# Designing a minibinder for the Spo0A C-terminal domain

Our target came from a Eubacteriales protein containing the C-terminal domain of sporulation initiation factor Spo0A: MEKSERIIRTIIGAEKANTHALALSVEVMADLLFRQKIPMDDIYVGSDVYPVVAKRSGKSLTAATRQIERTANLCLDALHSPLAKQYIGRTISARPTPRMLIIYLAFYVHFDKPFFEVIQEHPSLLF

We started from this 64-residue minibinder: QQQDEDEDSEAEIRVLAEFLAELFKKASEAQLESVIKELKKRSNSKFAQLFAPILEELLKKKSQ

The target site had a polar side, around D41, Y44, T97 and R99, and a largely hydrophobic stretch from F115 to F127. The binder's acidic opening loop met the polar side, its first helix lay along the hydrophobic stretch, and its other two helices gathered around target F127. All structures and binding effects here came from computation, not experiment.

Each round mutated the best binder so far, which we'll call the reference.

## Round 1

Under Q to R at position 3 and D to I at position 8, the predicted interface became neither stronger nor weaker. Binder R3 gained a salt bridge to target E69, but position 8 left target T97 and binder D6 lost its bridge to target R99. Gains and losses may have cancelled, and the reference stayed.

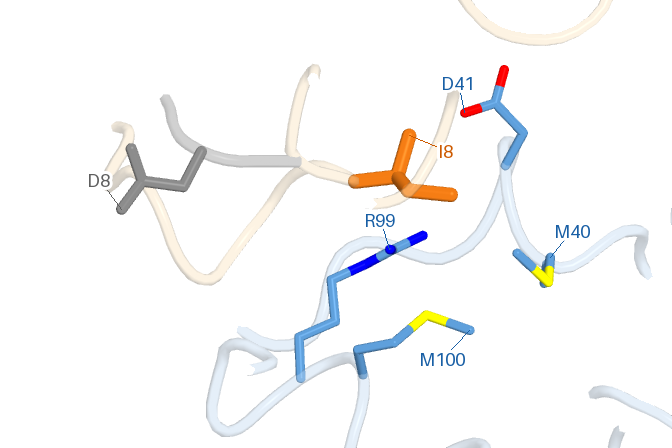
D to I at position 8 near target M40, D41 and R99, with the old binder overlaid on the new pose (old side chain gray, new orange, target blue). In every panel, a dashed line is a polar contact in that particular model; the text goes by what most predictions agree on, which may be fewer bonds.

## Round 2

When I to F at position 13 and L to K at position 16 were introduced, predicted binding declined. Binder L16 had rested against target F115 and L126, where a charge would probably be costly. But the variant could not be placed reliably, and position 13 may have contributed.

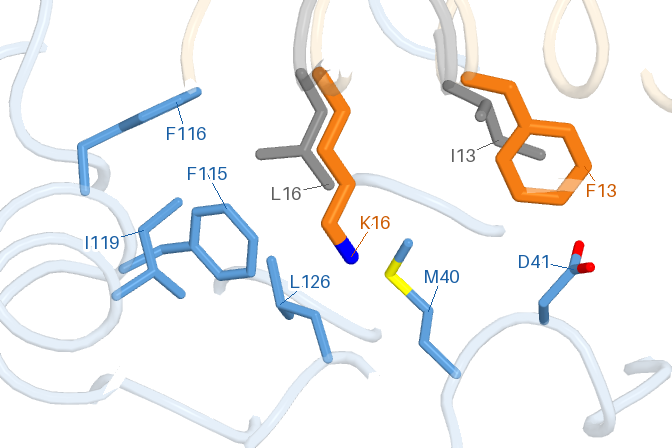
I to F at position 13 and L to K at position 16, overlaid on the earlier pose, near target D41, F115 and L126.

## Round 3

For L to W at position 20 and L to R at position 23, computed binding was far lower. Binder L20 had grazed target I119, P123 and L126, while binder L23 met target Q120. No dependable binding geometry emerged, perhaps because added bulk or charge disrupted this helix face.

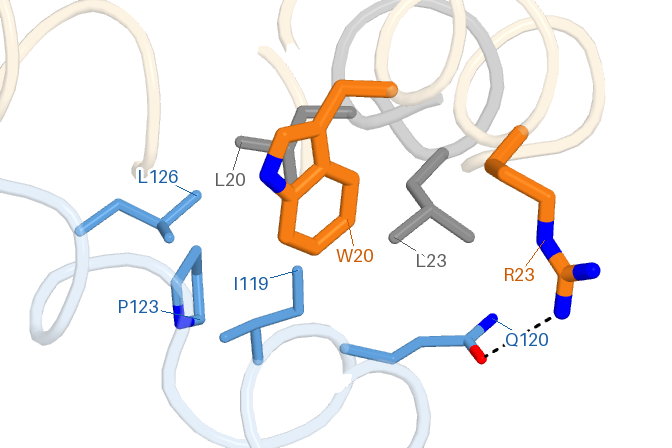
L to W at position 20 and L to R at position 23, near target I119, Q120, P123 and L126.

## Round 4

The variant with E to P at position 5 gained predicted affinity and became the reference. The glutamate had only brushed target V45 and G46, whereas proline settled against target V45 and Y50. Its nonpolar ring plausibly suited those neighbours and stiffened the loop. Binder F19 also picked up target R90 and Q120.

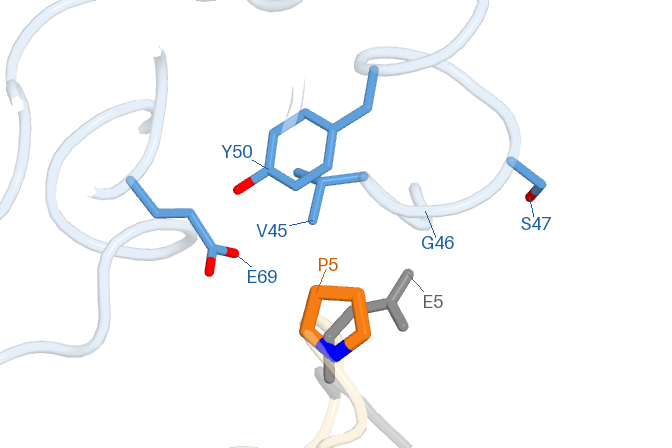
E to P at position 5, near target V45, G46 and Y50.

## Round 5

Carrying D to E at position 6 and R to L at position 42, the binder formed a far weaker modelled interaction than the reference. Binder D6 had lain against target Y44, hydrogen-bonded to the backbone of target V45 and G46, and paired with target R99. Binder R42 had bonded to the backbone of target L126 and F127. The new arrangement was uncertain, but either lengthening the acid or removing the arginine could have broken those bonds.

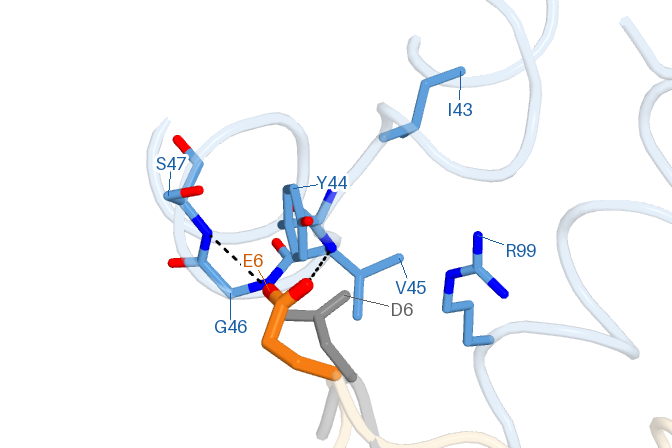
D to E at position 6, near target Y44, V45, G46 and R99.

## Round 6

The predicted consequence of F to M at position 24 was preserved binding. Both side chains leaned on target P123, suggesting that this contact needed no aromatic ring. Contacts shifted elsewhere, and the mutation was not kept.

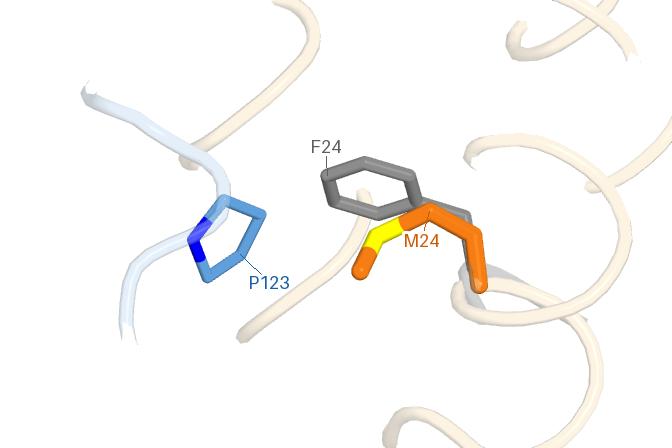
F to M at position 24, beside target P123.

## Round 7

Under E to D at position 7 and E to R at position 12, the computed interface became far weaker, with no trustworthy placement. Binder E7 had hardly engaged the target, but binder E12 had touched target P96 and M100 and hydrogen-bonded to the backbone of target T97. Reversing that charge seemed the likelier cause, though it was not tested alone.

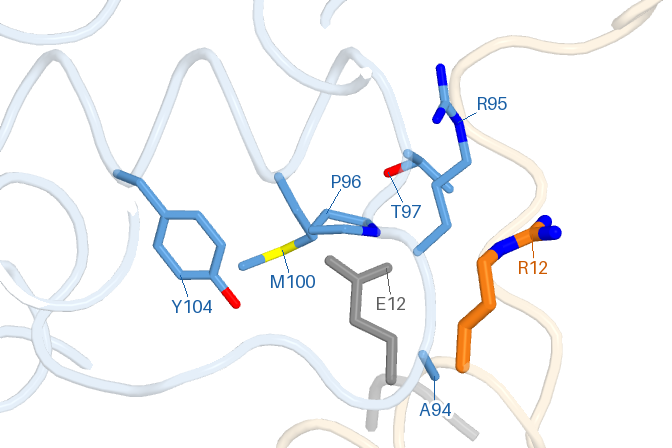
E to R at position 12, near target P96, T97 and M100.

## Round 8

When D to A at position 8 and F to Y at position 19 entered the reference, predicted binding fell. Alanine gave up a salt bridge to target R99. Tyrosine kept target F116 and I119 and gained a hydrogen bond to the F116 backbone, but lost target R90 and Q120. The new bond apparently did not repay the combined losses.

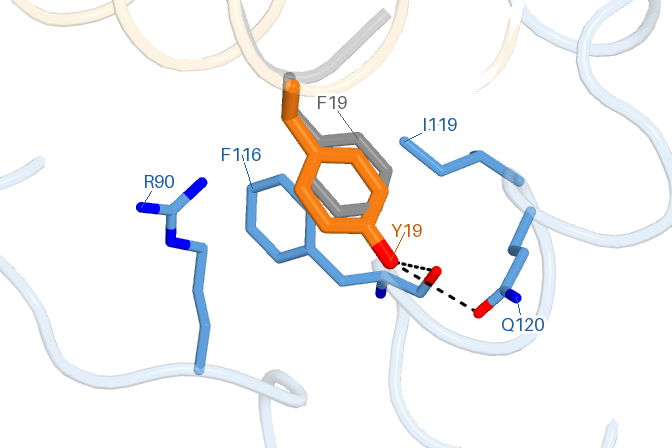
F to Y at position 19, near target R90, F116, I119 and Q120.

## Round 9

For D to M at position 6 and F to E at position 47, expected binding was much lower, and the binder's placement was unclear. Methionine could not supply the aspartate's polar bonds, and glutamate put a charge where a ring had met target F127. Either could have been responsible.

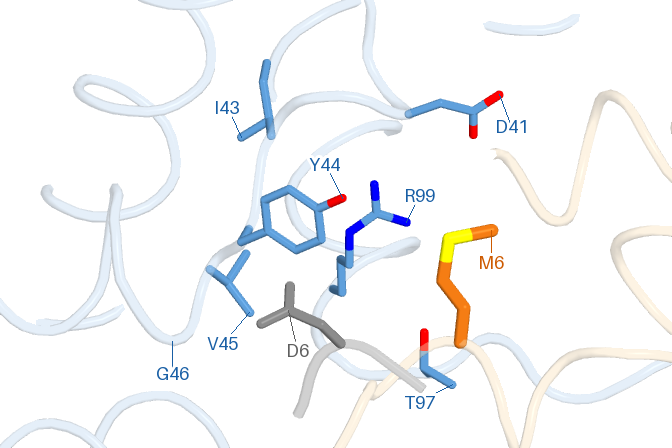
D to M at position 6, overlaid on the earlier pose, near target Y44, V45, G46 and R99.

## Round 10

The variant with L to I at position 23 and L to F at position 39 kept its predicted affinity and was not adopted. Position 23 still met target Q120 and position 39 still met target F127, although binder F51 lost that ring. These hydrophobic swaps appeared tolerable.

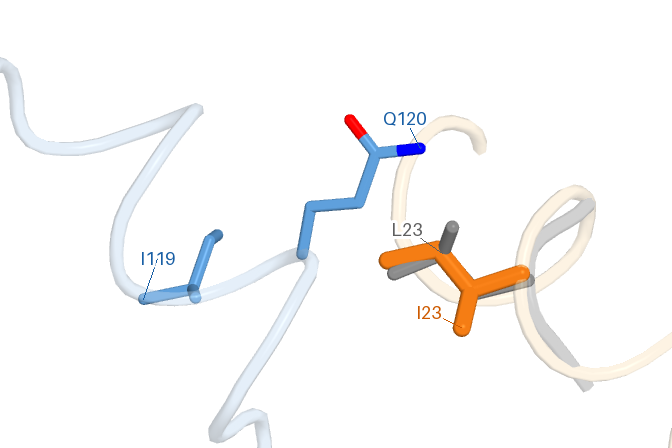
L to I at position 23, near target I119 and Q120.

## Round 11

Carrying D to N at position 4 and F to Y at position 24, the binder formed a stronger predicted interaction and became the reference. Position 4 made no lasting contact before or after. Tyrosine kept target P123 and also reached target F127. That wider contact may have helped, but so might removing the loop charge.

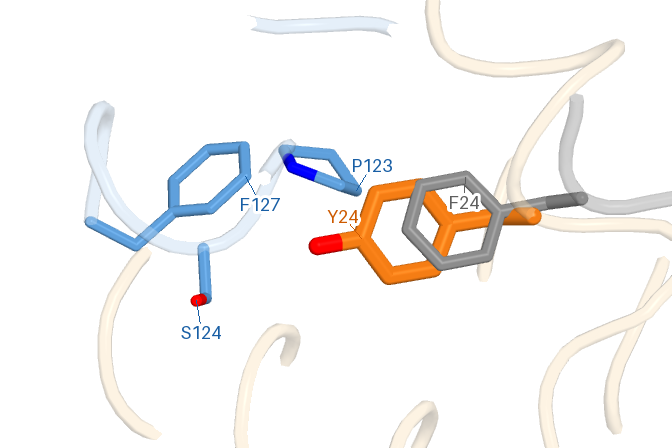
F to Y at position 24, near target P123, S124 and F127.

## Round 12

The computed consequence of D to I at position 6 and L to Y at position 16 was greatly weakened binding. Tyrosine kept target F115 and added target M40, M100 and F116, but isoleucine lost the aspartate's whole network. Binder Y24 and F51 also left target F127. Extra packing apparently could not compensate.

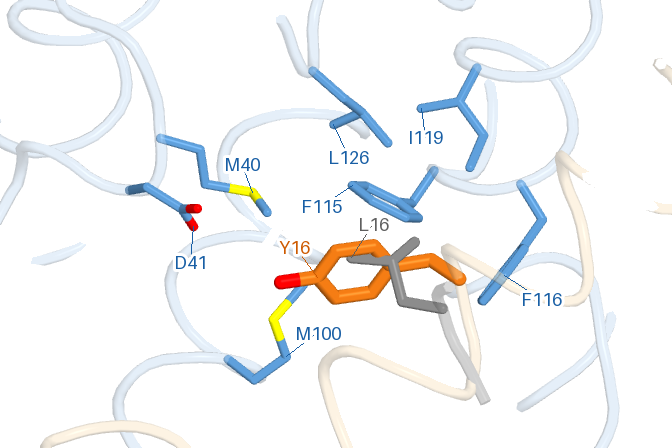
L to Y at position 16, near target M40, M100, F115 and F116.

## Round 13

Under D to Y at position 8 and F to I at position 51, the modelled interface became weaker. Position 8 traded its salt bridge with target R99 for a hydrogen bond to target D41, while the smaller binder I51 no longer reached target F127. Either loss could have mattered.

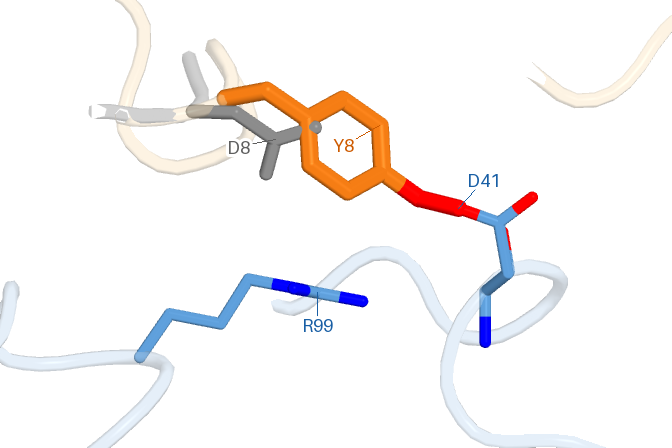
D to Y at position 8, near target D41 and R99.

## Round 14

When V to I at position 15 was introduced, predicted binding held steady, and the reference stayed. Both side chains merely skimmed the target loop around S93 and A94, so the added carbon probably buried little surface.

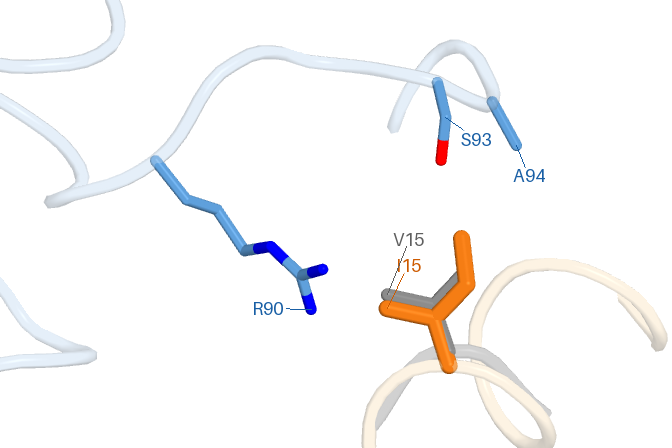
V to I at position 15, near target R90, S93 and A94.

## Round 15

For L to V at position 23 and E to K at position 38, computed binding was higher, and both were kept. Valine retained target Q120 and added target P123. Lysine lay against target F127, where glutamate had made no stable contact. Binder L20 also engaged target I119, and binder R42 switched its salt bridge from target D41 to D42. The smaller valine may have let the helix sit closer, but neither mutation was isolated.

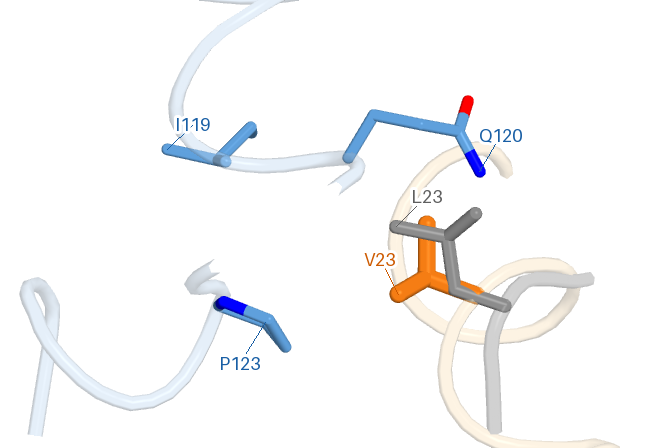
L to V at position 23, near target I119, Q120 and P123.

## Round 16

The variant with D to N at position 8 retained its predicted affinity and was not carried forward. In this reference the aspartate only grazed target R99, as did asparagine, so the charge seemed dispensable here.

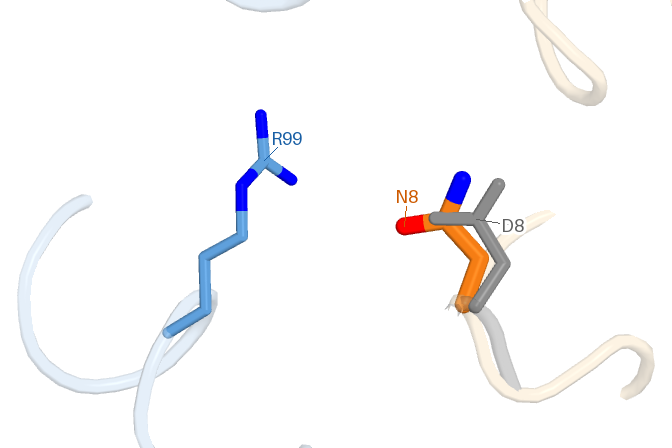
D to N at position 8, beside target R99.

## Round 17

Carrying L to F at position 20, the binder formed a far weaker predicted interaction than the reference. The ring kept target I119 and L126 and added target F127. However, binder L16 traded target F115 for M100 and F116, binder F19 lost target Q120, and binder F47 lost target D41. The bulk may have displaced its neighbours, though the contacts did not fully explain so large a drop.

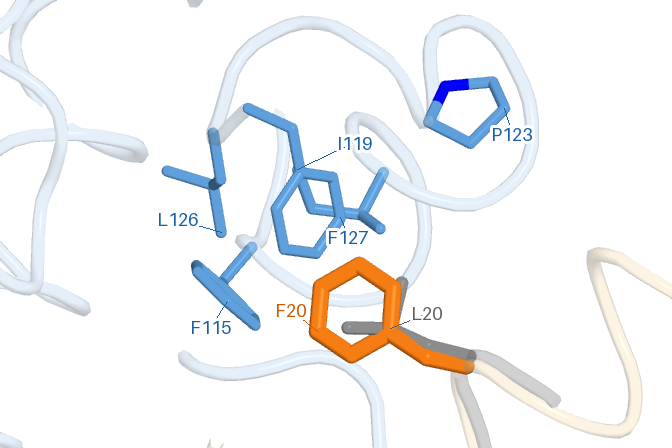
L to F at position 20, near target I119, L126 and F127.

## The final design and what this target wants

The best design came from round 15: QQQNPDEDSEAEIRVLAEFLAEVYKKASEAQLESVIKKLKKRSNSKFAQLFAPILEELLKKKSQ

It carried D to N at position 4, E to P at position 5, L to V at position 23, F to Y at position 24 and E to K at position 38. It was predicted to bind far better than the start, with a confidently modelled interface.

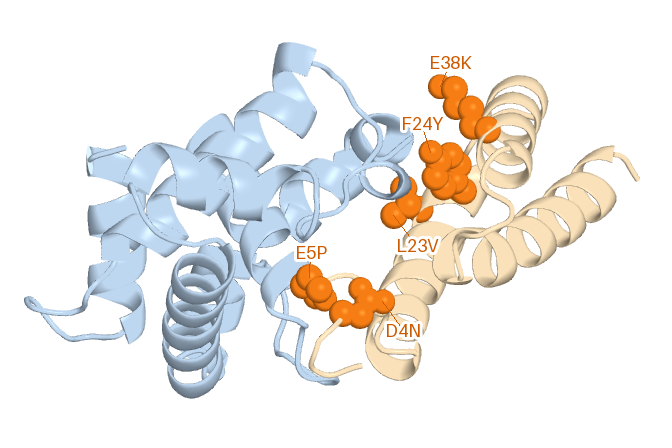
The final complex, with the target pale blue, the binder pale orange and the mutated side chains as orange spheres.

On the polar side, the predictions favored binder P5 against target V45 and Y50, binder D6 linking the target backbone and target R99, and binder E12 at target T97. Every variant replacing either acid fared far worse, though always alongside another mutation.

Along the first helix, they favored closely fitted, largely nonpolar side chains: binder L16, F19, L20, V23 and Y24. Around target F127, they favored binder V35, L39, F47 and F51, joined by the long chain of binder K38. Binder R42 and S45 supplied polar partners for target D42 and D41.

The clearest thing to avoid was aromatic bulk at position 20. Paired mutations also argued, less directly, against charges at positions 16, 23 and 47, and against removing the ring at position 51.